# Mutations in an antibody Fv against a Burkholderia protein

The target was the putative membrane protein insertion efficiency factor of Burkholderia vietnamiensis.

Target sequence: MKTVLIALLRFYKVAVSPMLGDRCRFYPSCSDYAREAIQYHGAARGTYLAVRRVCRCHPFSAGGIDLVPPPNSDIRARGEADARSHRL

Starting heavy (HC) and light (LC) chains, each numbered sequentially: VH: QITLKESGPTLVKPTQTLTLTCTFSGFSLSASYVMISWIRQPPGKALEWLASIDYRDVKFYNPSLKSRLTVTKDTSKNQVVLTMTNMDPVDTATYYCARVETTEFAYWGQGTLVTVSS VL: DIQMTQSPSSLSTSVGDRVTITCRASQDIGDTLAWYQQKPGKAPKLLIYDASSLASGVASRFSGSGSGTDFTFTISSLQPEDVATYFCQQGGSYSFTFGQGTKLEIK

Folding the sequences together gives this model.
Amino acid sequence: MKTVLIALLRFYKVAVSPMLGDRCRFYPSCSDYAREAIQYHGAARGTYLAVRRVCRCHPFSAGGIDLVPPPNSDIRARGEADARSHRL
Amino acid sequence: QITLKESGPTLVKPTQTLTLTCTFSGFSLSASYVMISWIRQPPGKALEWLASIDYRDVKFYNPSLKSRLTVTKDTSKNQVVLTMTNMDPVDTATYYCARVETTEFAYWGQGTLVTVSS
Amino acid sequence: DIQMTQSPSSLSTSVGDRVTITCRASQDIGDTLAWYQQKPGKAPKLLIYDASSLASGVASRFSGSGSGTDFTFTISSLQPEDVATYFCQQGGSYSFTFGQGTKLEIK
């Protein structure tokens, strides 16, 4: 599943993005962010992260560095790991 | 567990070039969700971000210091190196390396005090 | 660059009191604000990210709120171990900037 979604996003980036003009104000770009989010977080959560990032990409945003959050398999400072283990 | 440690000289003379090394463990700079940054803090003063580098070798510099800064990496050694030219006594500070997660500095090294004096 | 203005510069209060520190950004940064605690001789420790989310392992007496340009950091009941300097940090641009800090002391 992830491989197919990543391939479709790469195709979009190569074939469509130059026609629209890549206007993302963030690093990584919205298309790169979406690919990485799906790669590291899976299709469901990765798509959620991607949509959230695209909603922030507007002309009045300052832009900036905004990295994909670390996957649950990596150590991170955010408190997201506890939510899964405590939902019983 | 994630650790970062700064190493390099603690005393530098004015006009000399400072080279600091950040050695980290518990993660690799091969993942695109990771960025390493250098931040300094003069004694009793605010933190000042200096430079950042990610796995793609994309680099970001504080615009006010950009002409003096170079950041590089050696992914195989888990190291990031900061070079700062033309040191001056006002550059006396504790220098930290830190791991960036999304938009914040989640993990910090212990810091190394660099004193610039004759 | 986005300037971060932090208030107050210092604060002296009693154990058990509620502490409030504010941070103002010179332009809209959404919720890309973090709060750090720094004790003397130590590196900063991340407490709050995304303006209001607690970092892993951080006590629940710490909280943050705000969005856009005005942000507030709160300690609901001050403990002796909370004596430190507190900083805000913006991540809404290609350069990171920090507030000047608030030194928190106990009377």

Structures and outcomes alike were computed rather than measured, so every statement about binding is a prediction from a modeled interface.

## Step 1: HC S32G

HC S32G, in CDR-H1, was predicted to bind slightly better and became the parent sequence. The serine had hydrogen-bonded to target Glu36, whereas the glycine backbone bonded to target Tyr40. HC Tyr55 took over the bond to target Glu36, suggesting that removing the side chain let neighboring loops settle differently.

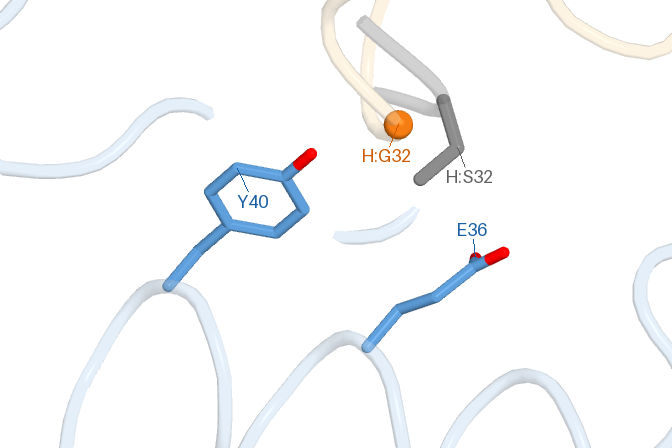
HC S32G, with the old side chain gray, the new residue orange, and target Glu36 and Tyr40 blue. Throughout, dashed lines are the polar contacts of just the one model drawn; the description keeps to bonds found in a majority of the models.

## Step 2: LC Y94W

LC Y94W, in CDR-L3, left predicted binding about the same and was not kept. Tryptophan preserved the packing against target Phe26, Tyr27, Gly64 and Ile65 but lacked tyrosine's hydrogen bonds to the target backbone at Arg25 and Tyr27, which may therefore have contributed little.

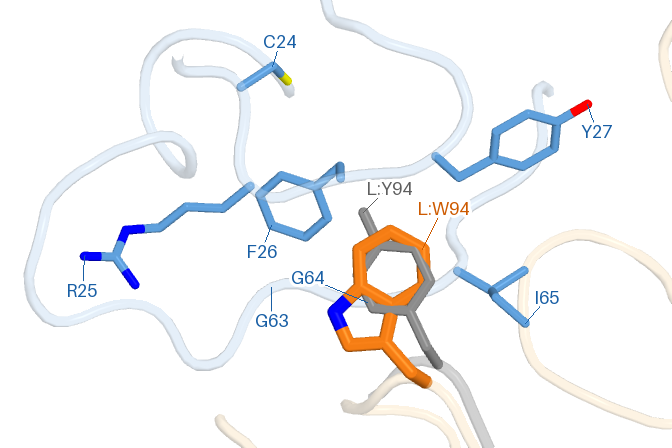
LC Y94W beside target Arg25, Phe26, Tyr27 and Ile65.

## Step 3: LC Y94L

With LC Y94L, the design was predicted to bind more tightly, and the mutation joined the parent sequence. Of tyrosine's contacts, leucine retained only the packing on target Gly64. A smaller aliphatic group may have fitted more easily than either aromatic, although the contacts alone did not explain the gain.

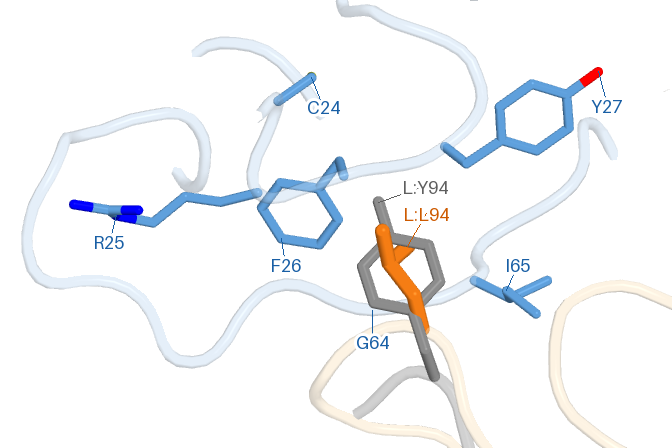
LC Y94L beside target Phe26, Tyr27 and Gly64.

## Step 4: HC R56Y

HC R56Y, in CDR-H2, was probably inferior by the score and was set aside. Arginine had formed salt bridges with target Asp32 and Glu36, despite lying near target Arg35. Tyrosine packed against and hydrogen-bonded to target Glu36, but a neutral ring plausibly suited this acidic helix face less well.

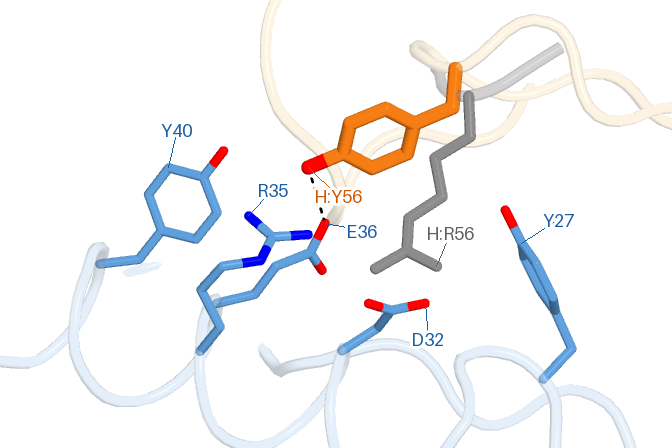
HC R56Y near target Asp32, Arg35 and Glu36.

## Step 5: LC Y49Q

The framework mutation LC Y49Q made little difference to predicted binding, so the parent sequence stood. Tyrosine had rested against target Ile75 and Arg76, while glutamine only grazed target Arg78. The aromatic packing appeared dispensable, or was offset by adjustments elsewhere.

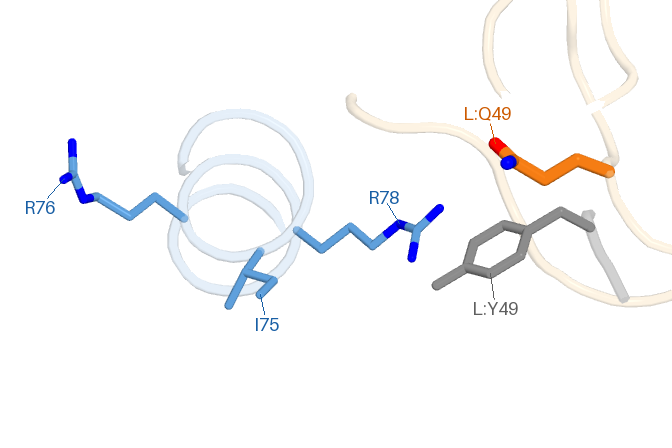
LC Y49Q with target Ile75, Arg76 and Arg78.

## Step 6: HC R56K + LC T32M

HC R56K + LC T32M was predicted to destabilize the complex and was dropped. Lysine kept the salt bridge to target Glu36 but lost the one to target Asp32. In CDR-L1, threonine had scarcely reached target Arg56, whereas methionine packed against target Phe26 and Gly63. This step alone could not separate their effects.

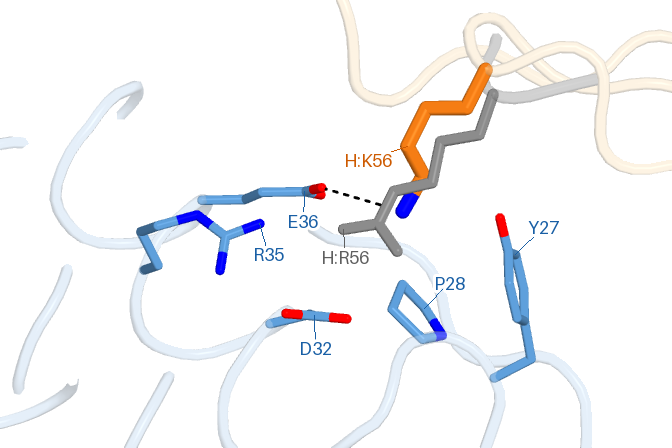
HC R56K near target Asp32, Arg35 and Glu36.

## Step 7: HC R56M + LC G91I

The pair HC R56M + LC G91I was predicted to bind more weakly and was not retained. Uncharged methionine gave up arginine's salt bridges and merely brushed target Tyr27. In CDR-L3, isoleucine replaced glycine's backbone hydrogen bond to target Ile65 with packing on target Gly64 and Ile65. Either polar loss could have mattered.

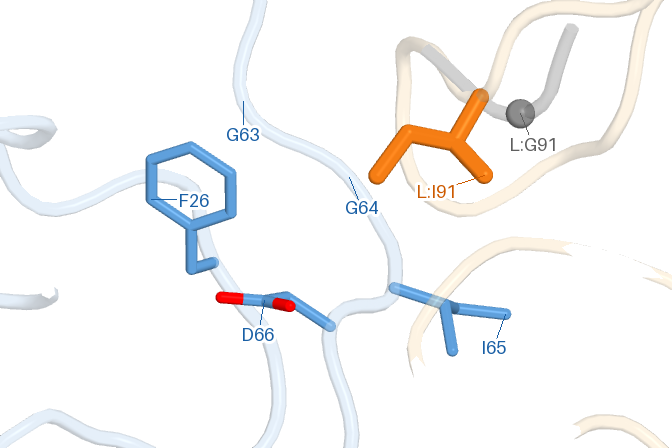
LC G91I beside target Gly64 and Ile65.

## Step 8: HC E101H

HC E101H, in CDR-H3, was far inferior by the score and was discarded. Both residues lay against target Pro70, but histidine exchanged a hydrogen bond to target Ser73 for packing and a backbone bond at target Ala81. Losing a negative charge beside the target's arginine-rich tail may have contributed, although the glutamate had made no salt bridge.

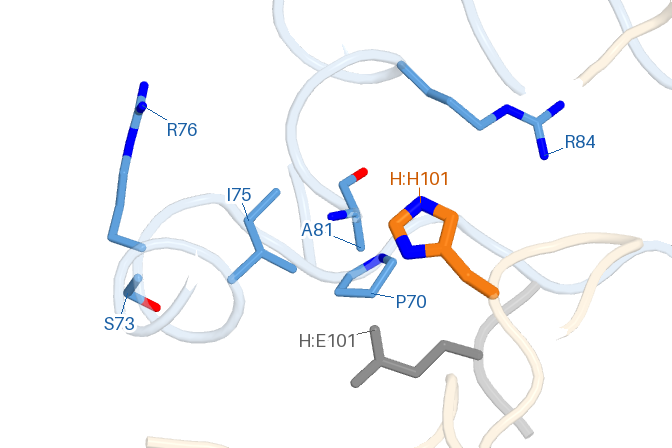
HC E101H with target Pro70, Ser73 and Ala81.

## Step 9: LC S56L

Predicted binding was essentially unchanged by LC S56L, in CDR-L2, which was not adopted. Leucine kept serine's backbone hydrogen bond and packing with target Ile75 and also covered target Asp74, Arg76 and Ala77. Any benefit may have been canceled as HC Arg56 lost its salt bridge to target Glu36.

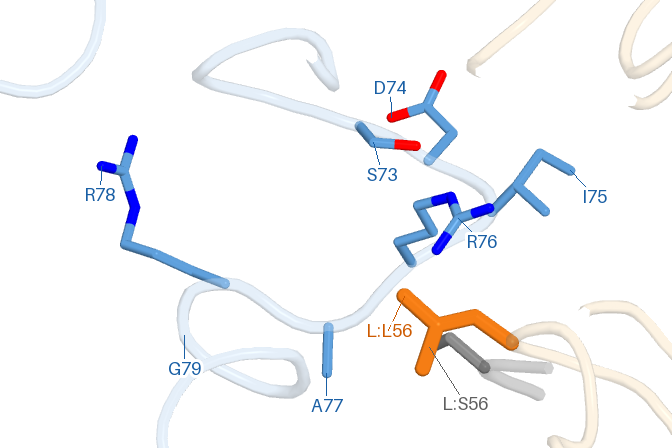
LC S56L along target Asp74, Ile75, Arg76 and Ala77.

## Step 10: LC G91A

LC G91A was level with the parent sequence by the score and did not replace it. The backbone hydrogen bond to target Ile65 persisted and no other contact changed, suggesting that a methyl group fitted but added nothing.

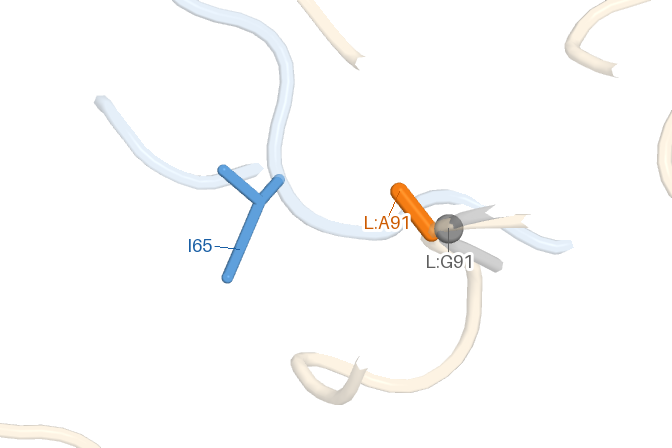
LC G91A beside target Ile65.

## Step 11: LC F96D

LC F96D, in CDR-L3, was predicted to bind worse and was rejected. Phenylalanine had packed against target Ile65, while aspartate found no lasting partner. A short, charged side chain was presumably a poor cover for this hydrophobic residue.

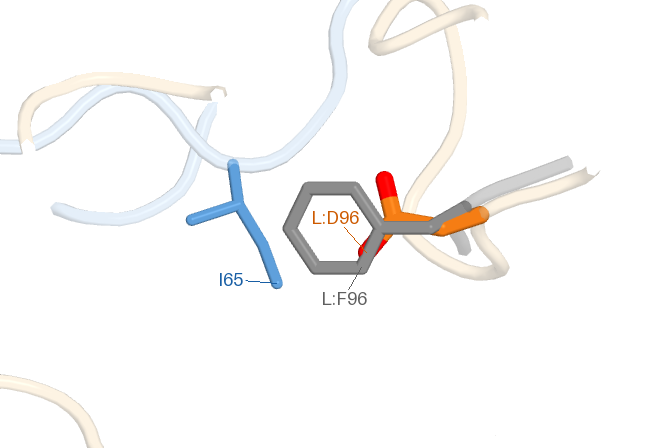
LC F96D beside target Ile65.

## Step 12: HC R56K

On its own, HC R56K was predicted to bind more weakly, and arginine stayed. Lysine maintained the salt bridges to target Asp32 and Glu36 and hydrogen-bonded to target Tyr27, but no longer packed on target Asp32. Charge alone thus seemed insufficient in this background, where arginine's broad guanidinium group may have fitted better.

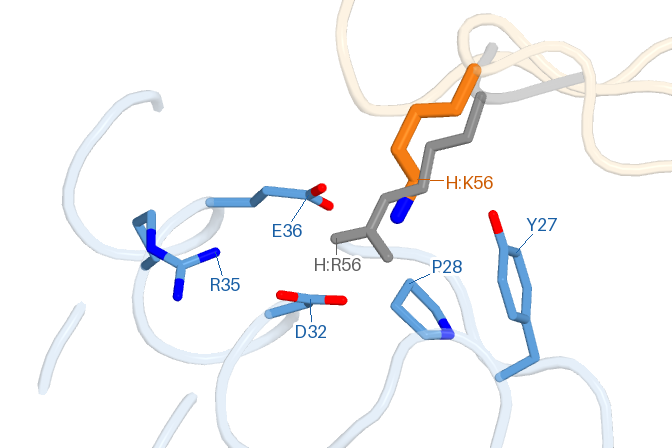
HC R56K with target Tyr27, Asp32 and Glu36.

## Step 13: HC D54W + HC A106I

HC D54W + HC A106I was inferior by the score and went no further. In CDR-H2, tryptophan lost aspartate's hydrogen bond to target Tyr27 while packing on target Tyr27, Glu36 and Leu67. In CDR-H3, isoleucine met target Ala77 and Arg78, where alanine had only skimmed target Ile75. HC Arg56 also lost its salt bridge to target Asp32, so the added bulk may have disturbed nearby polar contacts.

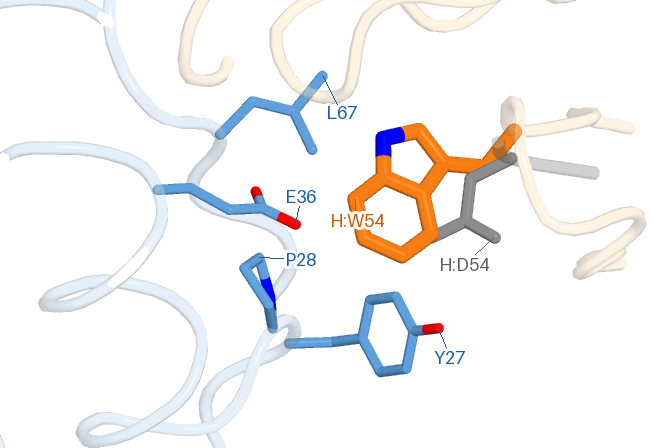
HC D54W among target Tyr27, Glu36 and Leu67.

## Step 14: HC Y33W

HC Y33W, in CDR-H1, was predicted to destabilize the complex greatly and was not kept. Tyrosine had nestled among target Tyr40, Val68, Pro70 and Pro71. Tryptophan gained a hydrogen bond to target Asp74 but left target Val68, while HC Phe60 parted from target Ile65 and HC Arg56 lost its bridge to target Glu36. The larger ring probably fitted this site poorly.

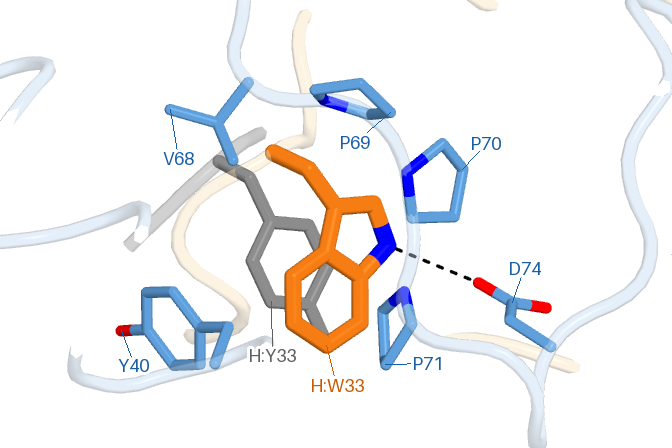
HC Y33W among target Tyr40, Val68, Pro70, Pro71 and Asp74.

## Step 15: LC G91L

With LC G91L, the design was predicted to bind worse, so glycine remained. The backbone hydrogen bond to target Ile65 survived, but the binder moved on the target and HC Phe60 lost its packing on that same residue. The position apparently had room for alanine but not for a large, branched side chain.

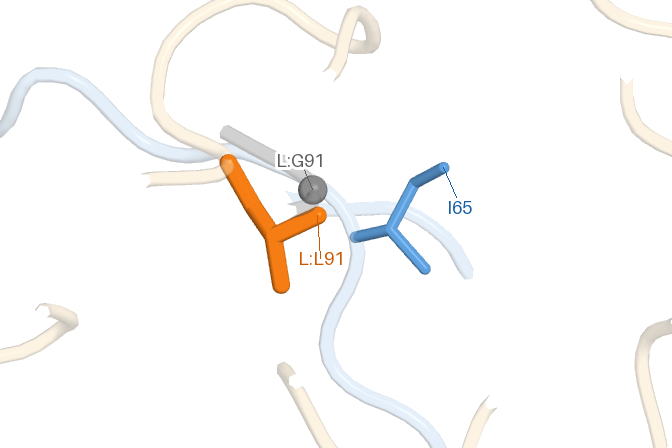
LC G91L beside target Ile65.

## Step 16: LC S56Y

LC S56Y was predicted to bind about as well as the parent sequence, which was retained. Tyrosine preserved serine's contacts with target Ile75 and added packing on target Ala77. As with leucine, the backbone hydrogen bond persisted, which may explain why the side chain mattered so little.

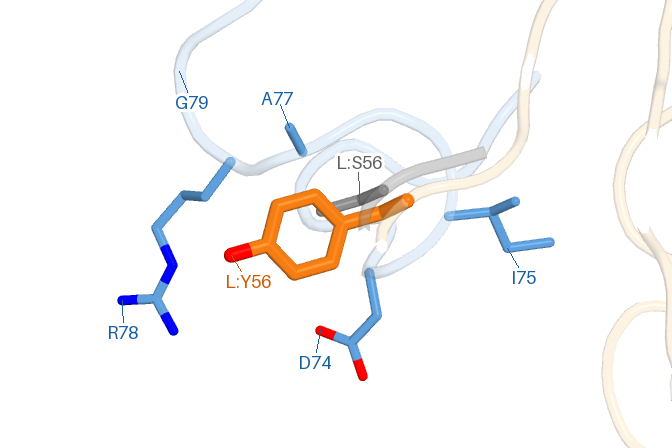
LC S56Y along target Ile75 and Ala77.

## Step 17: HC R56K + LC G91A

HC R56K + LC G91A produced no clear change in predicted binding and was not carried forward. Lysine bonded to target Tyr27 and bridged to target Asp32 but not Glu36, while alanine lost the backbone bond to target Ile65. LC Ser93 gained backbone bonds to target Gly63 and Ile65, possibly offsetting the penalty seen with lysine alone.

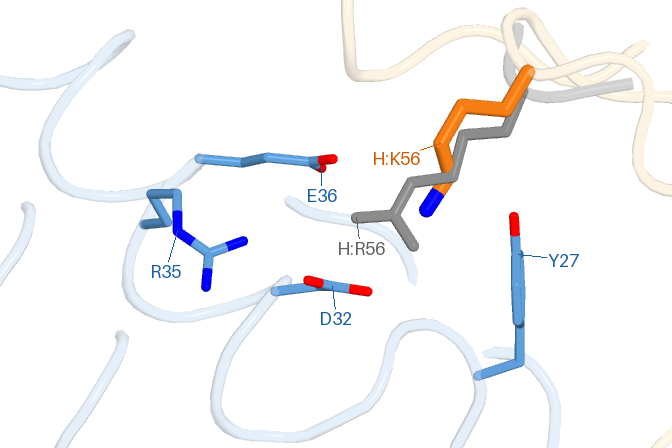
HC R56K with target Tyr27, Asp32 and Glu36.

## Step 18: LC S52D + LC G91A

By the score, LC S52D + LC G91A was comparable to the parent sequence, which again stood. Neither serine nor aspartate at this CDR-L2 position engaged the target consistently, and alanine kept glycine's backbone bond to target Ile65. The new charge seemingly had no partner.

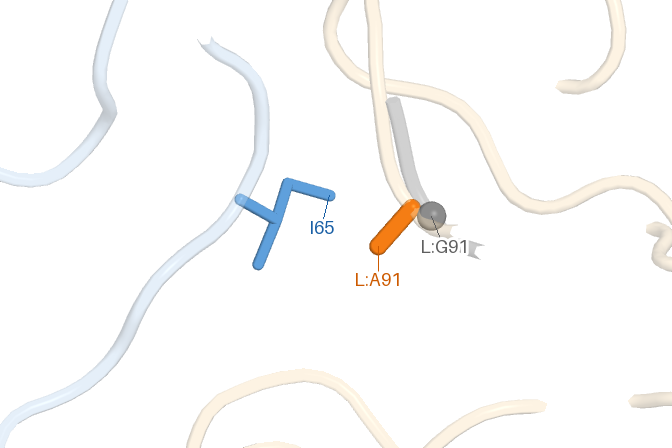
LC G91A beside target Ile65.

## Step 19: HC A31V + LC T32M

HC A31V + LC T32M was predicted to stabilize the complex and became the parent sequence. In CDR-H1, valine packed against target Tyr40, which alanine had hardly reached. Methionine traded threonine's glancing contact with target Arg56 for packing on target Phe26. Covering these aromatic rings plausibly outweighed the lost salt bridge between HC Arg56 and target Glu36, but neither mutation was tested alone.

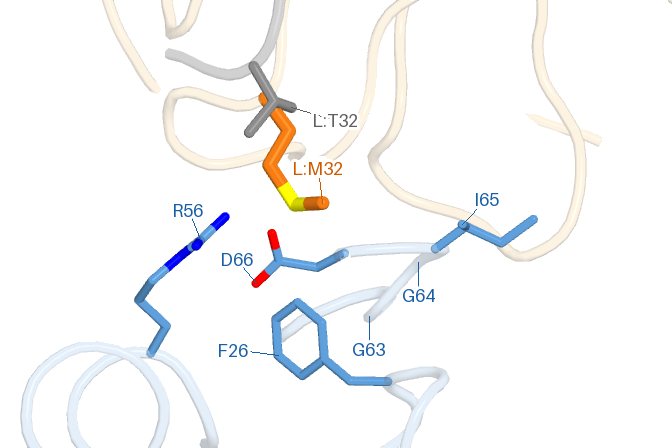
LC T32M near target Phe26 and Arg56.

## The resulting design

The best design overall carried HC S32G + LC Y94L + HC A31V + LC T32M. It was predicted to bind far better than the starting design, with moderate confidence in its modeled interface.

Final sequence: VH: QITLKESGPTLVKPTQTLTLTCTFSGFSLSVGYVMISWIRQPPGKALEWLASIDYRDVKFYNPSLKSRLTVTKDTSKNQVVLTMTNMDPVDTATYYCARVETTEFAYWGQGTLVTVSS VL: DIQMTQSPSSLSTSVGDRVTITCRASQDIGDMLAWYQQKPGKAPKLLIYDASSLASGVASRFSGSGSGTDFTFTISSLQPEDVATYFCQQGGSLSFTFGQGTKLEIK

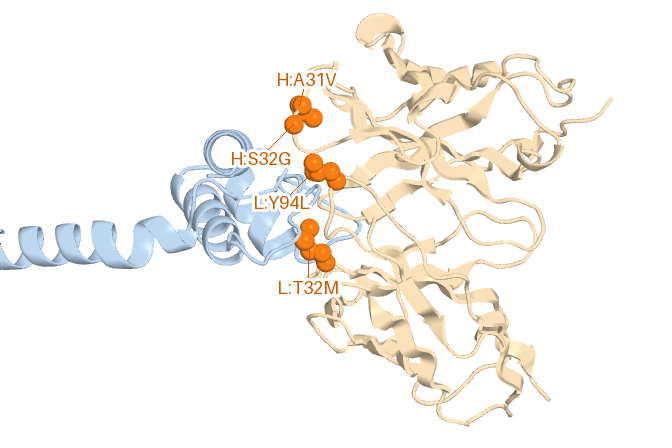
The whole final complex, with the target pale blue, the binder pale orange and the side chains that differ from the start as orange spheres.

## What the predictions favored

The modeled interface rested on closely fitted hydrophobic contacts. HC Tyr33 lay against target Tyr40, Pro70 and Pro71, while HC Met35, HC Phe60 and LC Phe96 gathered around target Ile65. The predictions favored glycine at HC 32, leucine over an aromatic at LC 94, and, as a pair, valine at HC 31 and methionine at LC 32 against target Tyr40 and Phe26.

Among polar positions, they favored keeping glutamate at HC 101 and arginine at HC 56, facing target Asp32. Lysine there matched arginine only alongside LC G91A. HC Asp54 hydrogen-bonded to target Tyr27, and HC Thr102 and HC Glu104 held target Arg76, though none of these was varied alone.

The mutations most strongly disfavored were HC Y33W and HC E101H. The predictions also argued against aspartate at LC 96, bulk beyond alanine at LC 91 and, probably, neutral residues at HC 56. Larger side chains at LC 56 added contacts with the target's tail without predicted benefit, suggesting that fit at the center of the interface mattered more than extra contact at its edge.